# Mutating a minibinder against an archaeal adenylate kinase

The target was a putative adenylate kinase from Archaea, possibly a single domain of the full protein.

Target sequence: MKVAITGTPGTGKSSVCEILKERYNIIHLNQLIDEKKLYTGIDSKRNALNVDIDALVDYVKHVPIKGTTIFEGHLAHHLPVDTVIVLRASPSKLRKRLASKGFGALKIQENVEAEALDVILVEAVEMNDRVHEIDTSERSIEEVAKCVIEIIEGTDKYKPGSLDWSEEVFR

The starting design was a helical minibinder of 85 residues: NFKNALIHMLEQMELFVKKFPEKQRKKYEKKIKKLIRDVENGIFSLQEIIDLMKALLEDAPDKESIQTKKVRKFLKLLKKIKKKQ

Folding the sequences together gives this model.
């Protein structure tokens, strides 16, 4: 079973996967992209890799998996997986989390706007029929990991579309 | 960052129309790309974007999809902003 854990930077993807690595095989996409050179160049304005999505998708199609494998990253919902889990955070929580990680003000604002406008959720729903949504705003990392385990085990109680923070983009 | 928010909404409209019948999809894609350029250049009408969203909601093949509900939320938000102007 292939699972994607995606979400805006700052929603806790890596921290949740640190707990889940005891139970599932974890593939961190940023590490994979770097190690396998799955990029077409460097965006010097953003100090970021221009990820080769087609090459990444092709790699994931052909990767041998053992048991349940979780692909973690903000691009994970682009992958050919069986289930997509979108981690969400309120704009106010996201702003605080990104600031504590040392993000500059412009990058914080870009990510907060994208989260408030459901950018990753909408992309995920367009690309996969099996999408789940976990609000991390008031959940501990352990509680979020439990929600992920429930989804992998077949729960349908984390249906997408219940969160609306769009008015916060204009405050 | 009002312009950035409008661009994000319009980019989501590009995703929204992917499920439309091909003739309507091509029509709306062209209009959306023009509006994105207009917003980027600072030459846009909020009413034009509102009218686009109304038209998309009328022509949407699935009235109850998550994407359709999101377009309704954006439309209500933009109408509220325009009314305060």
């Amino acid at each position: 079973m292939k699972v994607a854990i995606t979400g805006t930077p700052g929603t806790g993807k890596s921290s949740v996967c640190e707990i889940l690595k005891e139970r599932y095989n974890i593939i961190h996409l940023n590490q994979l992209i770097d190690e396998k050179k799955l990029y077409t160049g460097i965006d010097s304005k953003r100090n970021a890799l221009n990820v080769d999505i087609d090459a990444l998708v092709d790699y994931v199609k052909h990767v041998p998996i053992k048991g349940t494998t979780i692909f973690e990253g903000h691009l994970a919902h682009h992958l050919p997986v069986d289930t997509v889990i979108v981690l969400r955070a309120s704009p106010s929580k996201l702003r605080k989390r990104l600031a504590s990680k040392g993000f500059g003000a412009l990058k914080i604002q870009e990510n907060v706007e994208a989260e408030a406008l459901d950018v990753i959720l909408v992309e995920a729903v367009e690309m996969n029929d099996r999408v789940h949504e976990i609000d991390t705003s008031e959940r501990s990392i352990e509680e979020v990991a439990k929600c992920v385990i429930e989804i992998i085990e077949g729960t349908d109680k984390y249906k997408p579309g219940s969160l609306d923070w769009s008015e916060e983009v204009f405050r | 960052n009002f312009k950035n928010a409008l661009i994000h909404m319009l980019e989501q409209m590009e995703l929204f129309v992917k499920k439309f019948p091909e003739k309507q999809r091509k029509k709306y894609e062209k209009k959306i790309k023009k509006l994105i350029r207009d917003v980027e250049n600072g030459i846009f009408s909020l009413q034009e974007i509102i009218d686009l969203m109304k038209a998309l909601l009328e022509d949407a093949p699935d009235k109850e999809s998550i994407q359709t509900k999101k377009v309704r939320k954006f439309l209500k938000l933009l109408k509220k902003i325009k009314k305060k102007q």

The site comprised a largely helical stretch of the target, Glu110 to Glu126, and its C-terminal segment, Pro160 to Arg171. Both mixed acidic and hydrophobic side chains. Below, residues numbered above 100 belong to the target, and all others, including every mutated position, to the binder. All structures and binding outcomes were predictions, with no affinity measurements behind them.

## Step 1: Q12K and K19Y

With Q12K and K19Y in helix 1, the binder underperformed the starting design in silico. Neither version could be placed reliably on the target, so contacts offered no explanation. Both mutations were dropped.

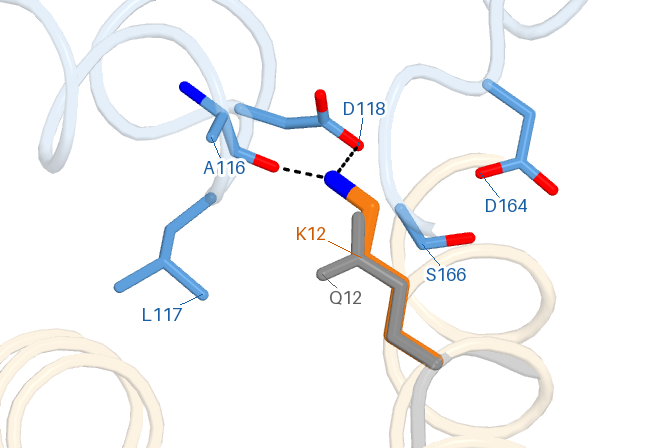
Q12K, with the old binder overlaid on the new pose, showing the old side chain in gray, the new in orange, and target Leu117, Asp118 and Asp164 in blue. Only one of the repeated predictions is pictured each time, with dashes for its possible hydrogen bonds; the text goes by what most predictions agree on, which may be fewer bonds.

## Step 2: K19L and Q67K

Pairing K19L in helix 1 with Q67K in helix 4 was predicted to weaken binding. The binding mode remained uncertain, as did the cause, and the starting design stayed.

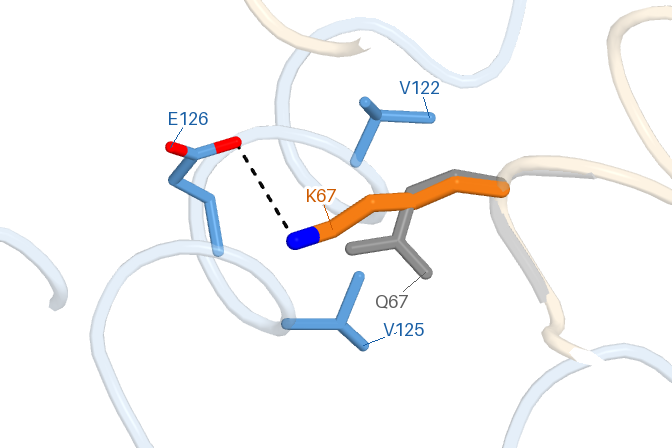
Q67K with target Val122, Val125 and Glu126.

## Step 3: H8L

H8L, in helix 1, made predicted binding stronger and gave the best design so far. The previously ill-defined complex now had a clear arrangement, with Leu8 against target Glu113 and Leu117. Leucine probably suited this spot better than the more polar histidine because it could nestle against both another leucine and the hydrocarbon stem of a glutamate.

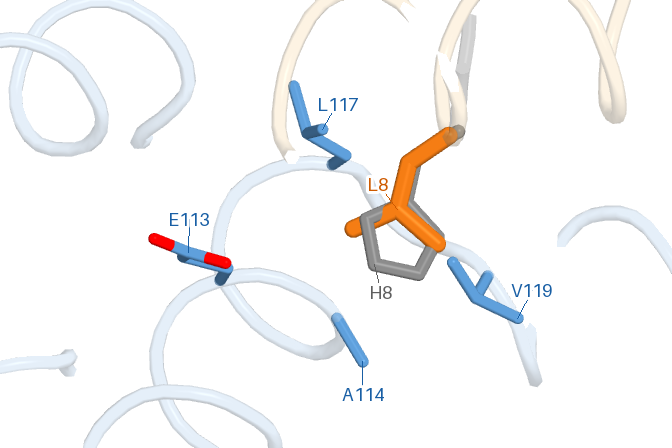
H8L with target Glu113, Ala114, Leu117 and Val119.

## Step 4: I66G and Q67R

The helix 4 mutations I66G and Q67R yielded a design expected to be a weaker binder, and were discarded. Ile66 had rested on target Pro160, while Gln67 had touched Val125 and hydrogen-bonded to Glu126. Afterward, the binder's placement became uncertain again. Glycine removes a hydrophobic side chain and tends to destabilize helices, a plausible cause, although its effect could not be separated from the arginine's.

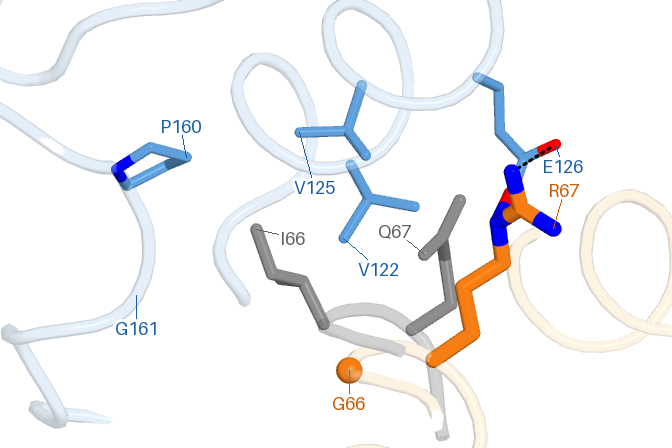
I66G and Q67R with target Val122, Val125, Glu126 and Pro160.

## Step 5: K70L

K70L, in helix 4, left predicted binding essentially unchanged and was not kept. Lys70 had formed a salt bridge with target Asp118. Leucine kept only the packing there and added Val122, while binder Lys73 took up a salt bridge to Asp118 and a hydrogen bond to the Leu163 backbone. These gains may have offset the loss.

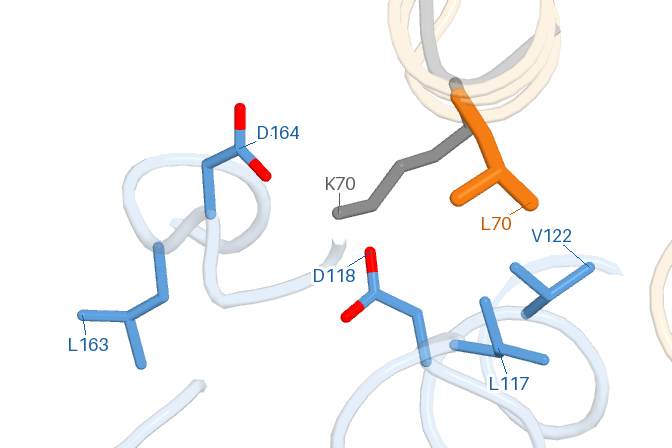
K70L with target Asp118, Val122 and Leu163.

## Step 6: Q67Y and K80L

Predicted binding was weaker with Q67Y and K80L in helix 4, so neither was retained. Gln67 had hydrogen-bonded to target Glu126, and Lys80 had paired with Glu167, whereas the variant had no dependable binding geometry. Replacing these polar partners of acidic residues may have been costly, but their individual effects were unresolved.

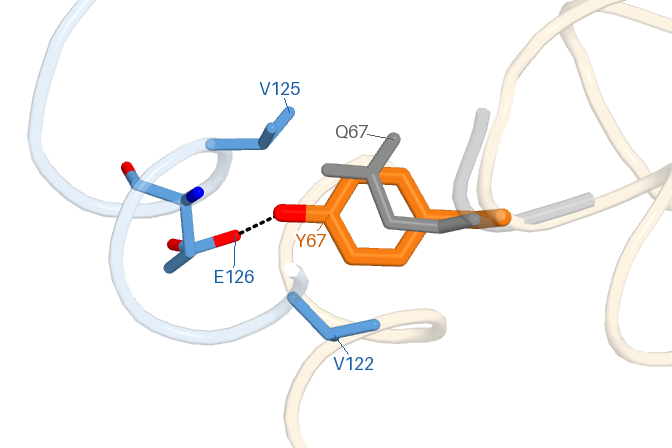
Q67Y with target Val122, Val125 and Glu126.

## Step 7: Q67A and I81H

Q67A and I81H, both in helix 4, outperformed the best design so far in silico and were carried forward. Alanine gave up glutamine's contacts with target Val125 and Glu126 for a glancing approach to Val122 and Glu126. His81 only grazed Phe170, where isoleucine had packed. These thinner contacts did not explain the gain, though binder Leu15 newly reached Glu126, perhaps reflecting a better seating of helix 1.

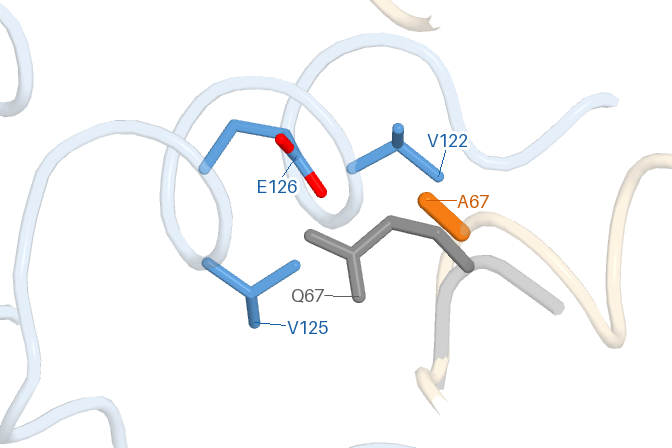
Q67A with target Val122, Val125 and Glu126.

## Step 8: K19L

On its own, K19L was predicted to weaken binding sharply, and it was rejected. Lys19 had only brushed target Glu126. Leucine lay against that residue, while Leu15 lost its contact there. A positive charge near the glutamate may have mattered more than closer packing, since electrostatic attraction does not require direct contact.

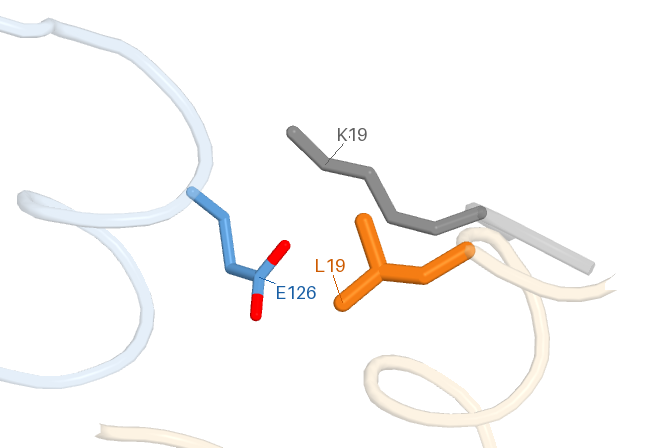
K19L with target Glu126.

## Step 9: L15F and K19M

The helix 1 pair L15F and K19M underperformed in silico and was set aside. Leu15 had lain across target Val122, Glu123 and Glu126, and phenylalanine traded Val122 for Met127. Met19 skimmed Glu126 as lysine had, but without a charge. Either the shifted packing or the lost attraction could have been responsible.

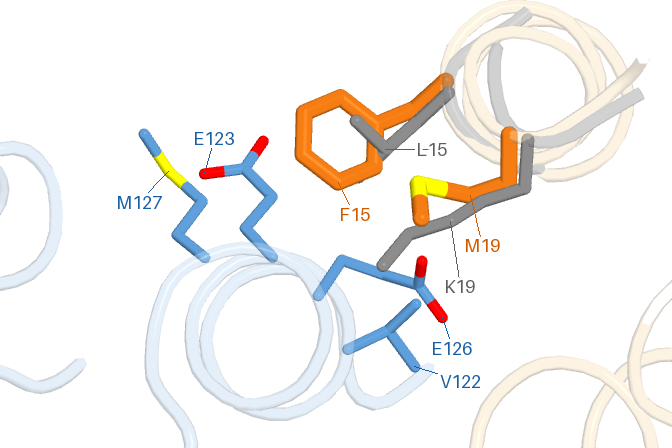
L15F and K19M with target Val122, Glu123, Glu126 and Met127.

## Step 10: K80Y

K80Y weakened predicted binding, so lysine stayed in helix 4. Its salt bridge to target Glu167 disappeared, and tyrosine found no lasting contact in exchange. Consistent with the leucine variant in step 6, this suggested that the charge pair was useful.

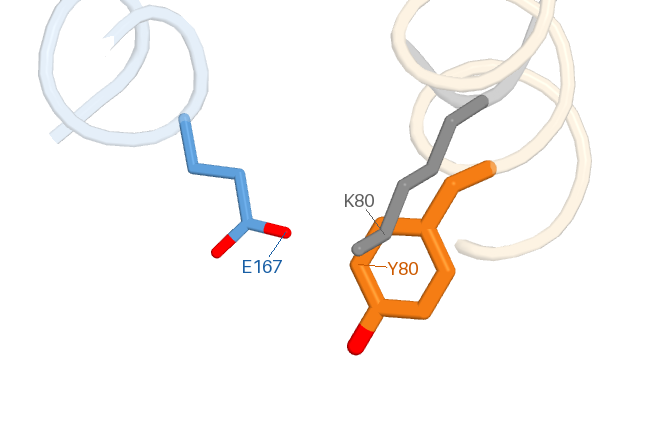
K80Y with target Glu167.

## Step 11: L8K, L15I and F74W

Combining L8K and L15I in helix 1 with F74W in helix 4 gave an expected weaker binder, which was not pursued. Lys8 still met target Glu113 and Leu117, and Trp74 still met Leu117, but Ile15 lacked leucine's contact with Val122. Binder Gln12 also switched its hydrogen bond from the Leu117 backbone to Glu123. A charge beside Leu117 or altered side-chain shapes might have spoiled the fit, though no single cause was isolated.

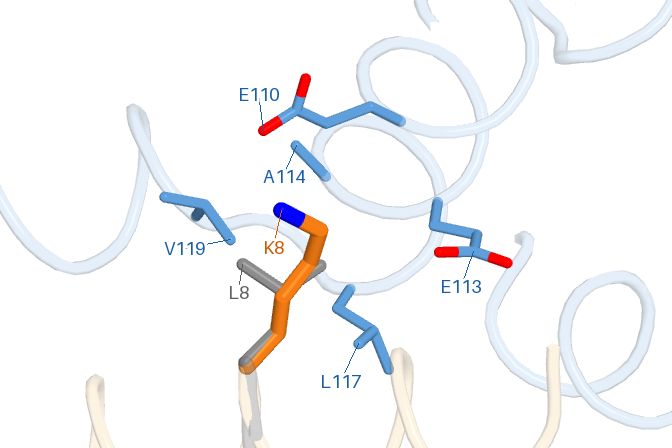
L8K with target Glu110, Glu113, Ala114 and Leu117.

## Step 12: A5V

A5V, in helix 1, was predicted to strengthen binding and joined the best design so far. Alanine had touched only target Phe170, whereas valine also reached Glu113 and Val169. Binder Asn1 gained a hydrogen bond to Glu113 as well. The slightly larger hydrophobic side chain probably filled spare room between the site's two segments.

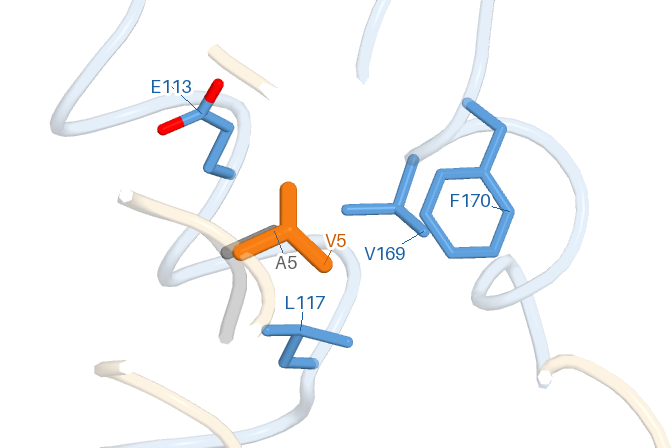
A5V with target Glu113, Val169 and Phe170.

## Step 13: F2H, Q12N and L77F

Predicted binding was much weaker with F2H in the N-terminal loop, Q12N in helix 1 and L77F in helix 4, and all were dropped. His2 stayed on target Phe170, and Phe77 added Phe170 to leucine's contacts with Ser166 and Glu167. However, Asn12 lost glutamine's hydrogen bond to the Leu117 backbone and its packing on Val119, merely grazing Val119 and Val122. The Asn1 bond to Glu113 also vanished. Asparagine may have been too short, although the other mutations could have contributed.

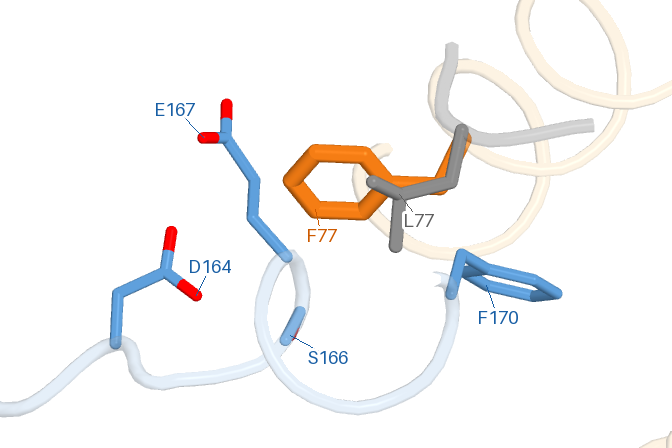
L77F with target Ser166, Glu167 and Phe170.

## Step 14: F2M

F2M performed about as well in silico as the best design so far, which remained in place. Methionine lay against target Phe170 as phenylalanine had, suggesting that a flexible hydrophobic chain could substitute for the ring. Asn1 lost its hydrogen bond to Glu113, apparently at little cost.

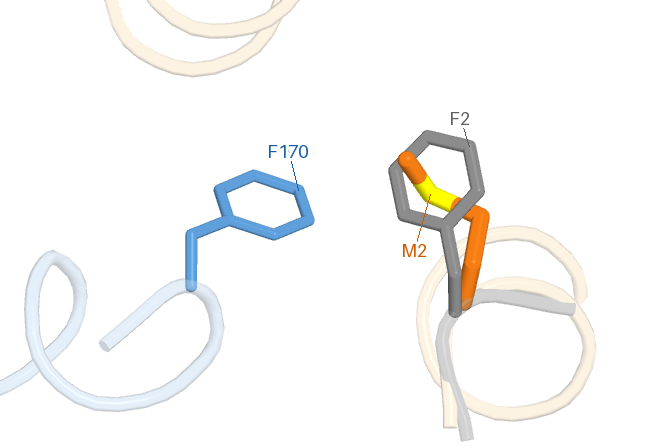
F2M with target Phe170.

## Step 15: F2Y, M53F and I66F

With F2Y, M53F and I66F, the design was expected to be a stronger binder, and all three were adopted. Tyr2 kept the packing on target Phe170 and added a hydrogen bond to its backbone. Where Ile66 had covered Val125 and Pro160, Phe66 also spanned Leu121, Val122 and Gly161. Position 53, in helix 3, had no persistent target contact before or after.

Elsewhere, Asn4 replaced Asn1 in bonding to Glu113, Leu8 reached Ala114, Met9 reached Phe170, and Lys73 stopped packing against Asp164. Fuller coverage of the hydrophobic patch by Phe66 was a plausible contributor, but the gain belonged to the combination.

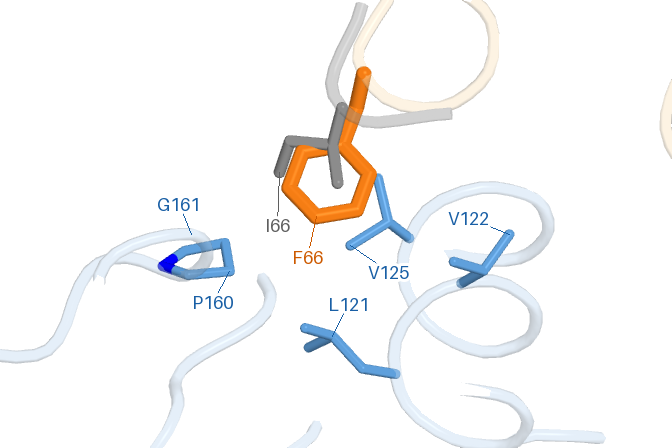
I66F with target Leu121, Val122, Val125, Pro160 and Gly161.

## Step 16: F66M, L77D and H81E

The helix 4 set F66M, L77D and H81E underperformed by a wide margin in silico and was discarded. Met66 lost target Val122, while Glu81 stayed against Phe170. Leu77 had packed on Ser166, Glu167 and Phe170. Aspartate hydrogen-bonded to Ser166 but brought its negative charge close to Glu167.

Lys73 and Phe74 gained packing on Asp164 and Ser166, respectively, but Leu8 left Ala114, and Lys19 lost the salt bridge it had by then formed with Glu126. Repulsion from the acidic surface probably contributed to the result.

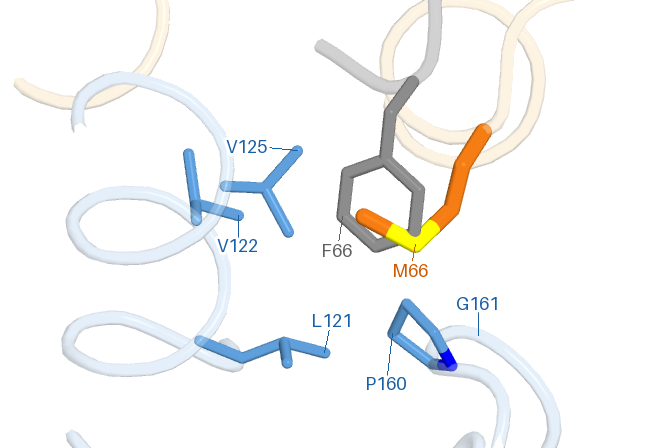
F66M with target Leu121, Val122, Val125 and Pro160.

## Step 17: L6F and K73R

L6F in helix 1 and K73R in helix 4 strengthened predicted binding and were kept. Leu6 had scarcely reached target Phe170, whereas Phe6 packed against it. Arg73 preserved lysine's salt bridges to Asp164 and Glu167 and added a hydrogen bond to Ser166. Aromatic packing and arginine's broad hydrogen-bonding group could each have helped.

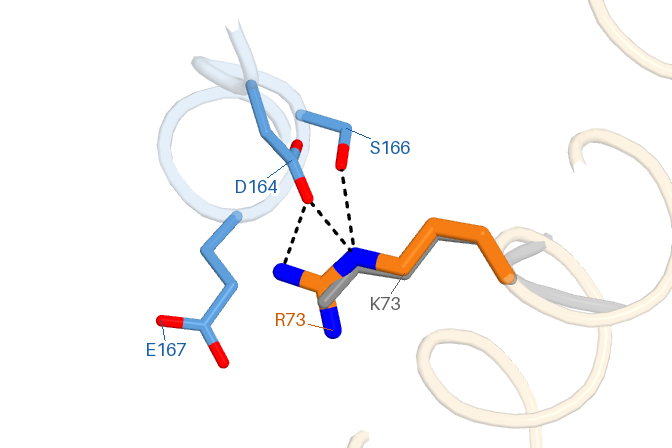
K73R with target Asp164, Ser166 and Glu167.

## The final design and what the target favored

The best design overall came from step 17 and carried F2Y, A5V, L6F, H8L, M53F, I66F, Q67A, K73R and I81H. Its interface was modelled with confidence, and its predicted binding was far stronger than that of the start.

Final sequence: NYKNVFILMLEQMELFVKKFPEKQRKKYEKKIKKLIRDVENGIFSLQEIIDLFKALLEDAPDKESFATKKVRRFLKLLKKHKKKQ

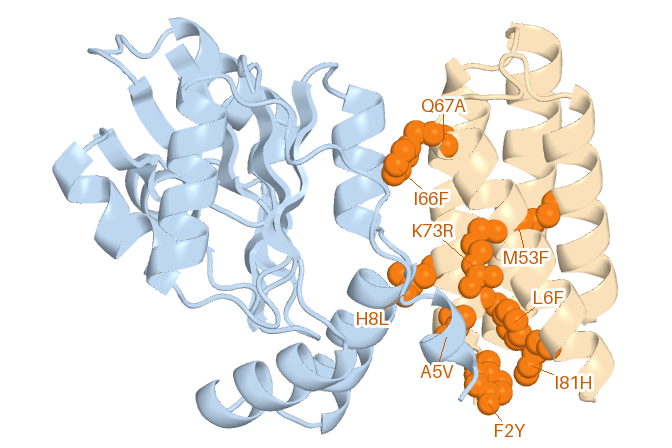
The final complex, with the target pale blue, the binder pale orange, and side chains that differ from the start as orange spheres.

The predictions favored a hydrophobic face built mainly from binder helices 1 and 4. Leucine at position 8, against target Leu117, and valine at 5, against Val169 and Phe170, had the clearest support because each helped alone. Aromatic residues at 2 and 6 beside Phe170, and phenylalanine at 66 over the patch around Val125, were favored within combinations. Met9, Leu15, Phe74, Leu77 and His81 completed the packing.

Around this face, the predictions favored positive partners for the target's acids: Lys19 for Glu126, Arg73 for Asp164 and Glu167, and Lys80 for Glu167. Lys70, opposite Asp118, tolerated replacement by leucine. Asn4 hydrogen-bonded to Glu113, and Gln12 had the reach to bond with the Leu117 backbone.

The clearest change to avoid was removing the lysine at 19 or 80. With less certainty, because they came in combinations, the predictions also disfavored acids at 77 and 81, lysine at 8, replacing Gln12 or Leu15, glycine or methionine at 66, and large side chains at 67.